The target is a bacterial BrnT family toxin.

Target sequence: MKIEFDSNKSEKNSQERGLPFDNVKAFDWQTAVIIPDVRFDYPEPRLTATGFIDERLYVICFTLIAQGISVISFRKANKREVKKYEQQKSFSR

Starting nanobody, numbered sequentially: QLQLVESGGGLVQAGGSMRLSCAASRNISNFLVGWHRQAPGKQRELVAKILRTFSVYADSVKGRFTISRDNTKNTVYLQMNSLKVEDTAVYYCAATPLGGDPDYWGQGTQVTVSS

Co-folded model of the target and the binder:
Amino acid sequence: MKIEFDSNKSEKNSQERGLPFDNVKAFDWQTAVIIPDVRFDYPEPRLTATGFIDERLYVICFTLIAQGISVISFRKANKREVKKYEQQKSFSR
Amino acid sequence: QLQLVESGGGLVQAGGSMRLSCAASRNISNFLVGWHRQAPGKQRELVAKILRTFSVYADSVKGRFTISRDNTKNTVYLQMNSLKVEDTAVYYCAATPLGGDPDYWGQGTQVTVSS
């Protein structure tokens, strides 16, 4: 799967959060929860994925491209998002 | 290993409708699945792509084509309405596992739109 991103956004995220967008390549998509991002009228449709890198939950905002995804933002999941993820996995069981 | 089998292609008159099906050999809920087409003498182009319930379309087909899926049947559909002669192509189903490789492709199905 191709992963594209704006290099300036990745550098800023690395400086501010310690999370270069290249780290998205280690994200576990198989167990991720993916929902549409409908908070705004975006010019391009957006999705959010909550899932693991190693043992920590992260949130990726992205769009679909022909052969993969384009990453918009990348951060650690907050406590509310961790609880929501766990509730969805328990309900799916 | 994933196998994709397209069906539903054939001959249709301009202004008509047709539905293509892409049956997968296993669960594809965590795959990026799409339809591509290749007209004679042209490069293969993206038509539509779906991830879960989220879909994107090529500008040339927006409002006429709808991609959808049935997870209980491991099947992705392309509903094609208001067909035009320029929609004539071989249509391919493709799937890519999220975060993985390779891309999987079906054999293609011919769609011919007559005026």

Every structure and every effect on binding described here is computed rather than measured.

## Mutant 1

The binder receives two replacements, Phe31 to Tyr in CDR1 and Phe54 to Met in CDR2. Phe31 has no lasting contact with the target, while Phe54 rests on target Leu47.

Under these replacements, predicted affinity goes up sharply, and the mutant becomes the running best. Met54 reaches target Pro45, Arg46, Leu47, Thr63 and Leu64, whereas Tyr31 remains unengaged. Other contacts shift, and binder Arg52 gains a hydrogen bond to the backbone of target Ile34. A flexible chain may fit here better than a ring, although neither replacement is tested alone.

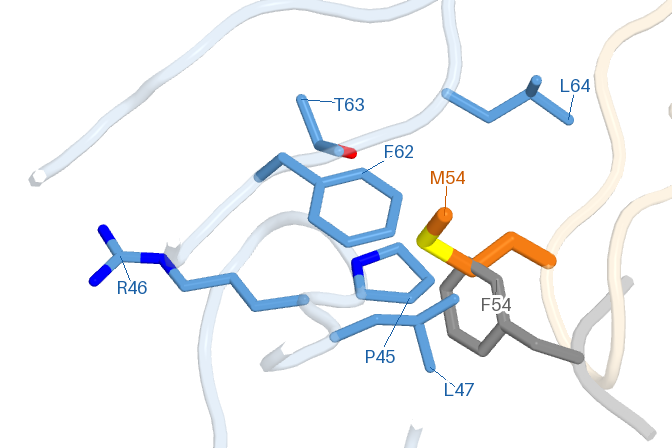
Phe54 to Met is shown with the old side chain gray, the new one orange, and target residues, including Pro45, Leu47 and Leu64, blue. Only one of the repeated predictions is pictured each time, with dashes for its possible hydrogen bonds; the description keeps to bonds found in a majority of the models.

## Mutant 2

The replacements are Asn30 to Tyr in CDR1 and Met54 to Ser. Asn30 only grazes target Trp29, Gln30, Ala32 and Ile34; Met54 covers the patch around target Leu47.

Compared with the running best, this binder shows a large loss of predicted affinity. No reliable bound structure emerges. Serine is probably too small and polar for the patch, but Tyr30 may also contribute.

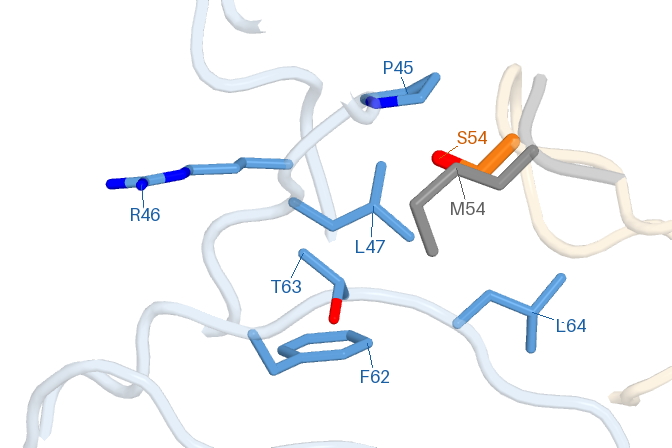
Met54 to Ser is shown beside target Pro45, Leu47 and Leu64.

## Mutant 3

In CDR2, Ile50 to Leu accompanies Arg52 to Lys. Ile50 brushes target Leu64. Arg52 lies against target Ile34 and Leu47 and hydrogen-bonds to the Ile34 backbone.

The mutant is predicted to perform worse than the running best. Leu50 remains marginal, and Lys52 keeps the packing but loses the hydrogen bond. This suggests that positive charge alone cannot substitute for arginine's guanidinium group.

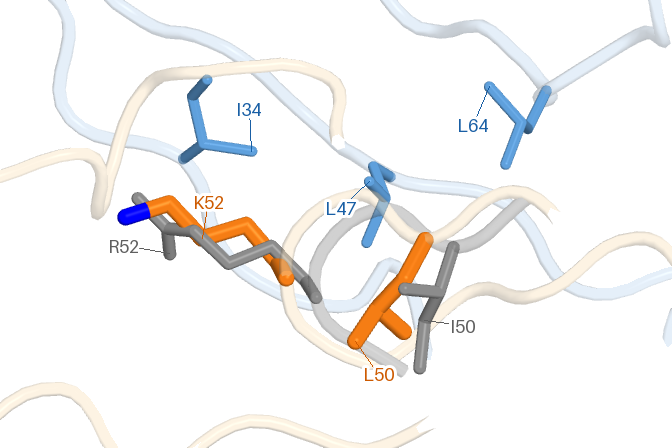
Arg52 to Lys and Ile50 to Leu appear with target Ile34, Leu47 and Leu64.

## Mutant 4

The single replacement is Leu98 to Trp in CDR3. Leu98 sits against target Trp29, and its backbone hydrogen-bonds to target Gln30.

The change greatly hurts predicted binding. The binder cannot be placed with confidence, so crowding by the larger ring is only a possible explanation.

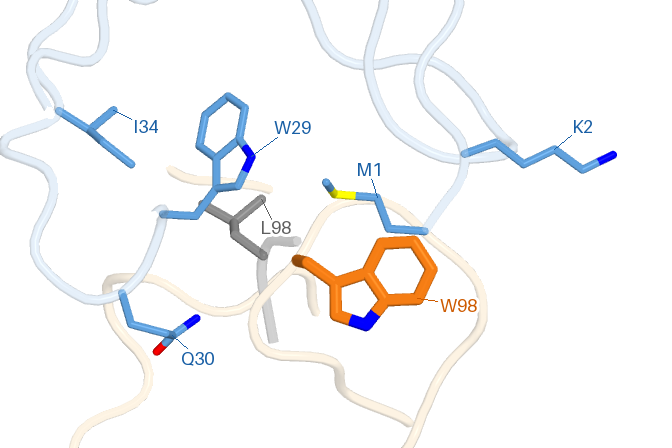
Leu98 to Trp is overlaid on the earlier design's pose, near target Met1, Trp29 and Gln30.

## Mutant 5

Ile28 to Val in CDR1 is paired with Met54 to Leu. Ile28 makes no persistent contact, while Met54 spans target Pro45, Arg46, Leu47, Thr63 and Leu64.

Under this pair, predicted affinity goes up, and both replacements are carried forward. Leu54 covers much the same patch, and Val28 stays unengaged. Leucine may pay less for being held still than flexible methionine does, though an indirect effect of Val28 cannot be excluded.

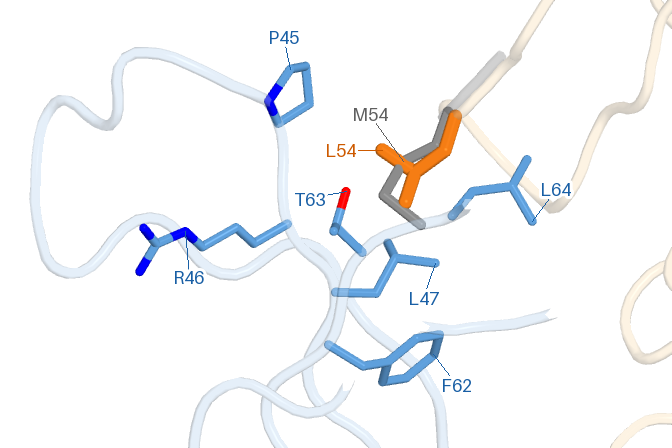
Met54 to Leu is shown among target Pro45, Leu47, Thr63 and Leu64.

## Mutant 6

Leu32 to Ile alters a CDR1 residue that touches target Met1.

Relative to the running best, the binder carrying Ile32 shows a gain in computed affinity and takes its place. Ile32 keeps Met1 and adds target Leu64 and Gly68. Since the two side chains are isomers, the gain likely comes from shape, with branching nearer the backbone suiting this nonpolar surface.

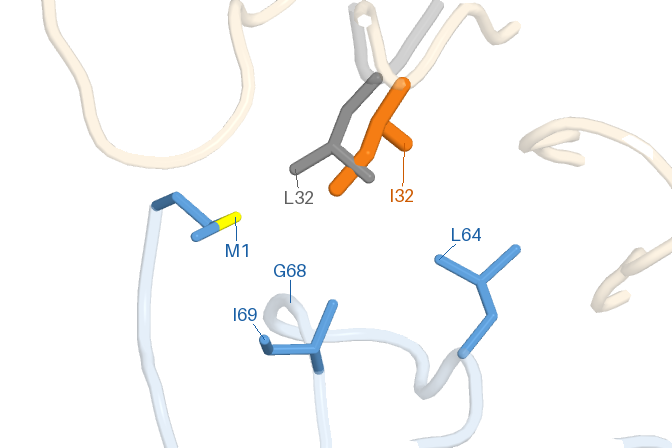
Leu32 to Ile appears with target Met1, Leu64, Gly68 and Ile69.

## Mutant 7

Leu98 to Trp is now made in the updated running best, where Leu98 contacts target Met1 and Trp29 and bonds through its backbone to target Gln30.

The mutant is predicted to perform far worse. Trp98 touches target Met1, Trp29 and Ile69 but loses the Gln30 bond, while binder Asn30 gains hydrogen bonds to the target backbone. The bulky ring may force the loops into a poorer fit despite these added contacts.

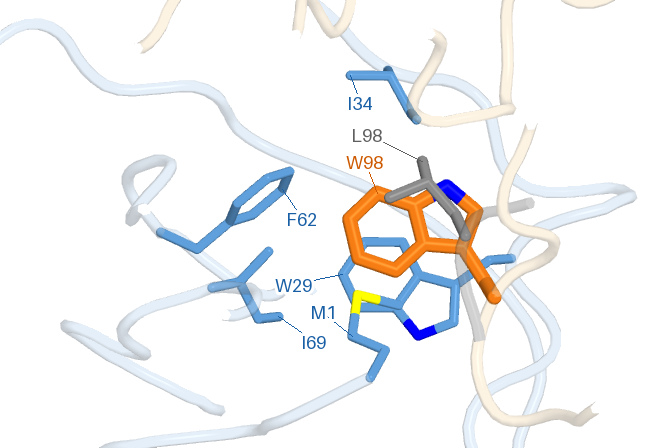
Leu98 to Trp is shown beside target Met1, Trp29 and Ile69.

## Mutant 8

Val56 to Trp in CDR2 comes with Gly100 to Ala in CDR3. Val56 rests on target Leu64 and Ile65, and Gly100 skims target Met1.

Together they severely hurt modelled binding. Trp56 trades Leu64 for target Ala66, Ala100 has no stable contact, and binder Ile32 and Thr96 both lose Met1. Added bulk at either site may push the binder off its nonpolar contacts.

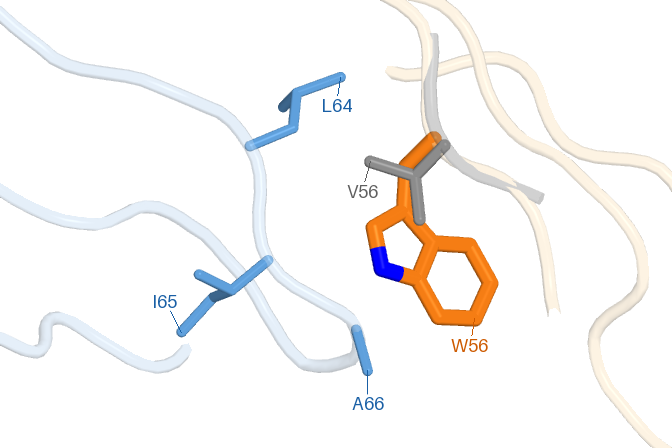
Val56 to Trp appears with target Leu64, Ile65 and Ala66.

## Mutant 9

The replacements are Leu54 to Gln and Val56 to Ile. Leu54 occupies the patch around target Leu47, and Val56 meets target Leu64 and Ile65.

Under these replacements, expected affinity goes down. Ile56 adds target Ala66, but Gln54 retains only target Pro45, Leu47 and Leu64. A polar amide on this largely hydrophobic patch is a plausible cause, although the two effects are not separated.

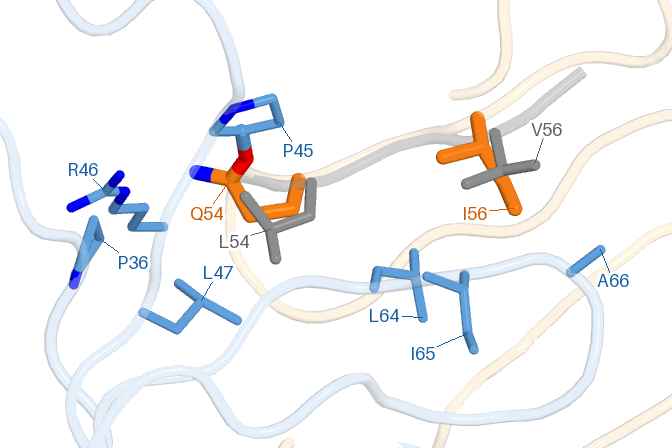
Leu54 to Gln and Val56 to Ile are shown with target Pro45, Leu47, Leu64 and Ile65.

## Mutant 10

CDR3 receives Pro97 to Asp and Leu98 to Asn. Pro97 lightly touches target Met1 and Gln30, while Leu98 lies against target Met1 and Trp29.

Compared with the running best, this binder shows a steep loss of predicted affinity. Its placement on the target is uncertain. Losing leucine's hydrophobic surface, proline's restraint on the loop, or both could be responsible.

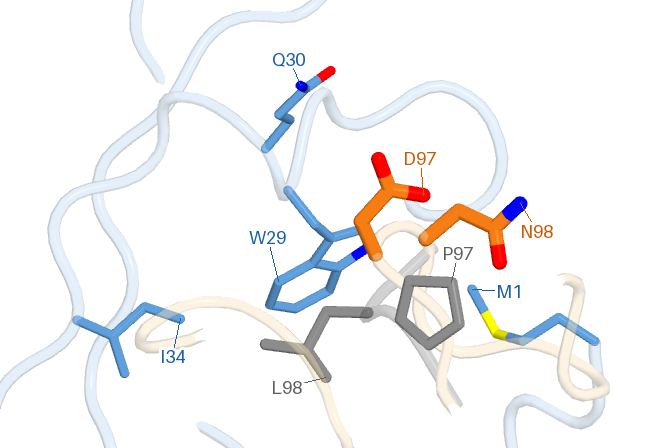
Leu98 to Asn and Pro97 to Asp appear near target Met1, Trp29 and Gln30.

## Mutant 11

Ile50 to Ala is combined with Arg52 to Val. Ile50 just reaches target Leu64; Arg52 contacts target Leu47 and Ile34, bonding to the latter's backbone.

In the prediction, this mutant performs worse than the running best. Ala50 still grazes Leu64, while Val52 touches target Pro36 and Leu47 but leaves Ile34. Valine's side chain cannot donate a hydrogen bond, which may explain part of the loss.

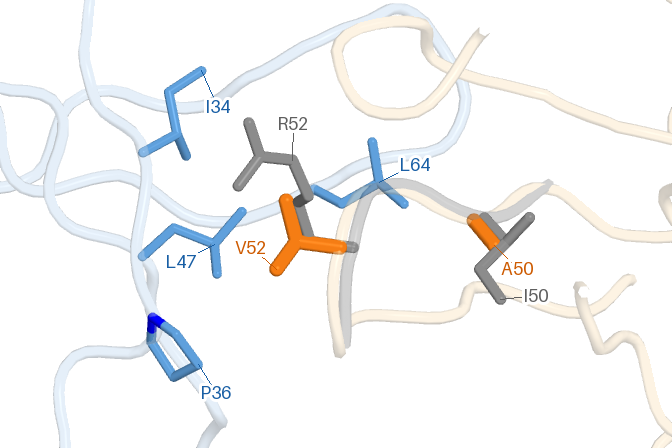
Arg52 to Val and Ile50 to Ala are shown with target Ile34, Pro36, Leu47 and Leu64.

## Mutant 12

Ile50 to Leu now accompanies Leu51 to Asp. Ile50 is peripheral, whereas its CDR2 neighbor Leu51 nestles among target Leu47, Phe62 and Leu64.

The pair badly hurts predicted binding, and no dependable complex is obtained. The likeliest reason is the cost of stripping water from a charged carboxylate to set it among hydrophobic side chains, though Leu50 may play a part.

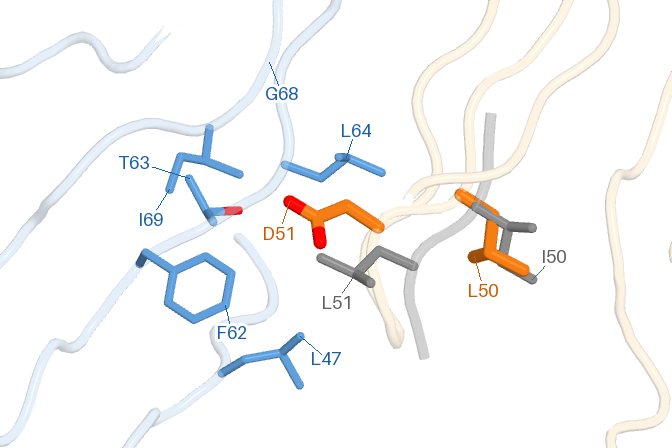
Leu51 to Asp and Ile50 to Leu are overlaid on the earlier design's pose, beside target Leu47, Phe62 and Leu64.

## Mutant 13

Arg52 to Leu is joined by Gly99 to Leu in CDR3. Arg52 supplies the hydrogen bond to target Ile34, and Gly99 brushes target Met1 and Trp29.

Under these replacements, computed affinity falls sharply. Leu52 rests on target Ile34 and Leu47 without the bond, and Leu99 meets target Met1, Ile3 and Trp29. The extra packing apparently cannot offset losing the bond, glycine's backbone freedom, or both.

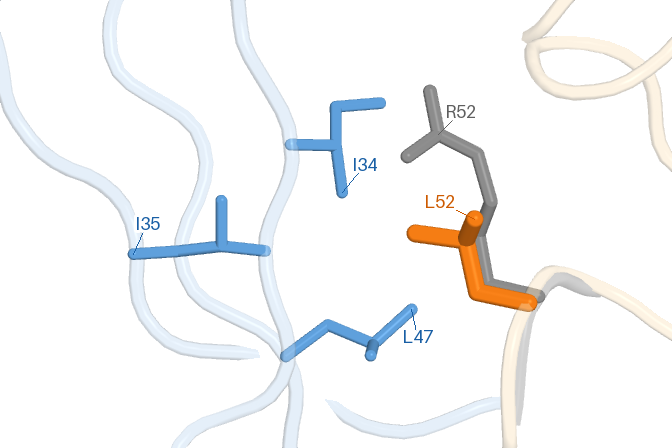
Arg52 to Leu appears with target Ile34, Ile35 and Leu47.

## Mutant 14

The replacements are Leu51 to Tyr and Gly100 to Ile. Leu51 contacts target Leu47, Phe62 and Leu64, while Gly100 skims target Met1.

Relative to the running best, this binder shows a large loss of modelled affinity. Tyr51 keeps those partners and adds target Ile34, Ile100 finds no steady partner, and binder Thr96 loses Met1. The contacts at position 51 do not explain the result; replacing glycine may distort CDR3.

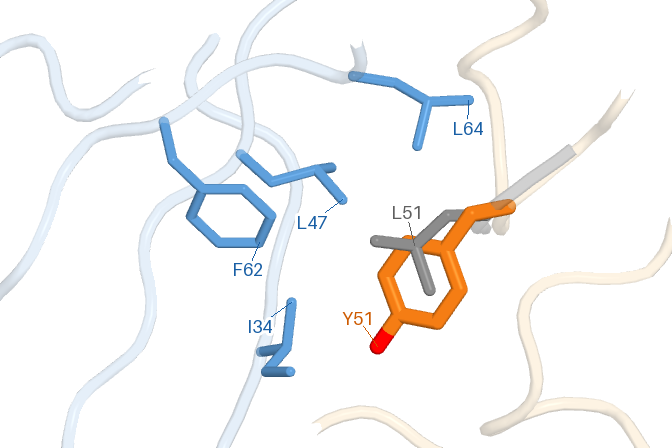
Leu51 to Tyr is shown among target Ile34, Leu47, Phe62 and Leu64.

## Mutant 15

Leu51 to Asn is paired with Arg52 to Leu. Leu51 sits in the hydrophobic cluster around target Phe62, and Arg52 bonds to target Ile34.

The mutant is predicted to perform far worse than the running best, with no trustworthy binding arrangement. It plausibly sacrifices both nonpolar packing and a hydrogen bond.

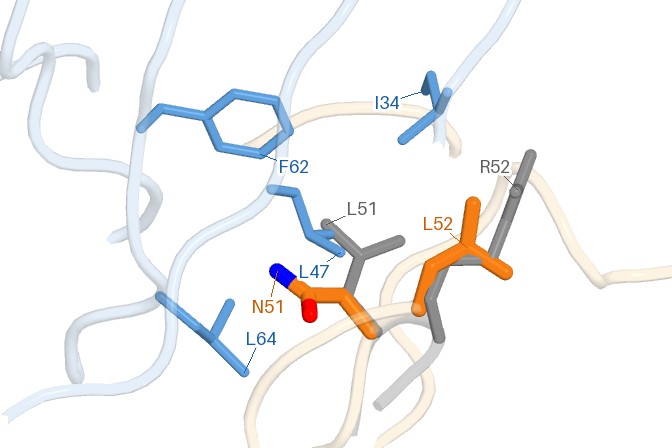
Leu51 to Asn and Arg52 to Leu are overlaid on the earlier design's pose, near target Ile34, Leu47 and Phe62.

## Mutant 16

Leu54 to Trp is made alone. Leu54 touches target Pro45, Arg46, Leu47, Thr63 and Leu64.

The change greatly hurts predicted binding and leaves the binder's position unresolved. The indole is probably too bulky, consistent with the earlier gain when phenylalanine leaves this site.

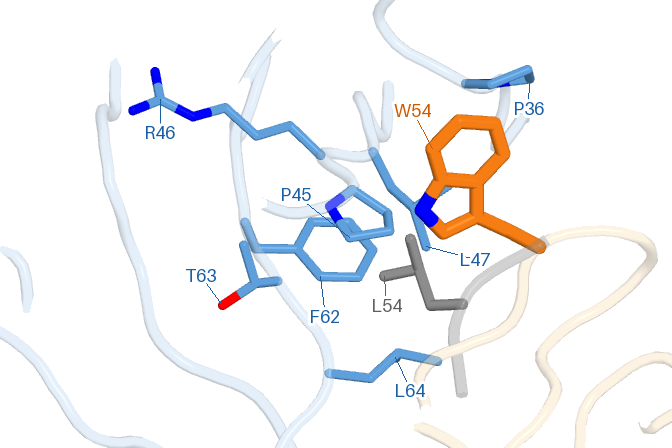
Leu54 to Trp appears with target Pro45, Leu47, Thr63 and Leu64.

## What the predictions favor

The best design overall is mutant 6, which carries Ile28 to Val, Phe31 to Tyr, Leu32 to Ile and Phe54 to Leu. Its interface is confidently modelled, and its predicted binding is far better than that of the starting nanobody.

Final sequence: QLQLVESGGGLVQAGGSMRLSCAASRNVSNYIVGWHRQAPGKQRELVAKILRTLSVYADSVKGRFTISRDNTKNTVYLQMNSLKVEDTAVYYCAATPLGGDPDYWGQGTQVTVSS

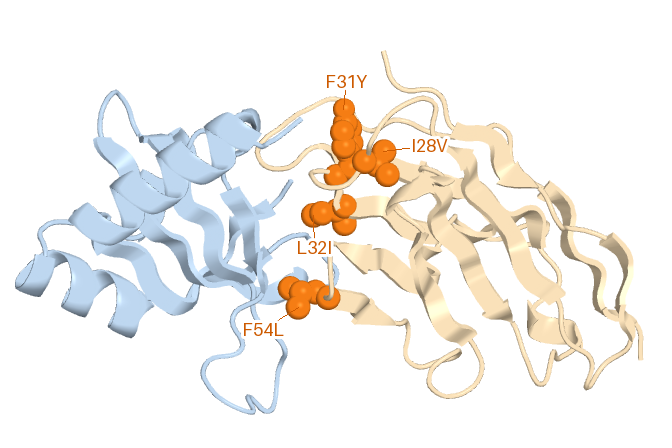
The final complex shows the target in pale blue and the binder in pale orange, with side chains that differ from the start as orange spheres.

The predictions favor medium-sized aliphatic side chains on the target's hydrophobic strands. Binder Leu51, Leu54 and Val56 together cover target Leu47, Phe62, Leu64 and Ile65. Binder Ile32, the only improvement isolated by a single replacement, bridges target Met1 and Leu64. In CDR3, Thr96 meets target Met1, and Leu98 meets both Met1 and Trp29.

Hydrogen bonds complete the interface. Binder Arg52 and Lys49 reach the backbones of target Ile34 and Ala66, respectively, and the backbone of binder Leu98 bonds to target Gln30.

The clearest thing to avoid is tryptophan at binder position 54 or 98. Paired replacements also argue, less directly, against polar residues at 51, 54 and 98, a large ring at 56, and removing Arg52, Gly99 or Gly100. For this target, the predictions favor a well-fitting shape over simply adding contacts.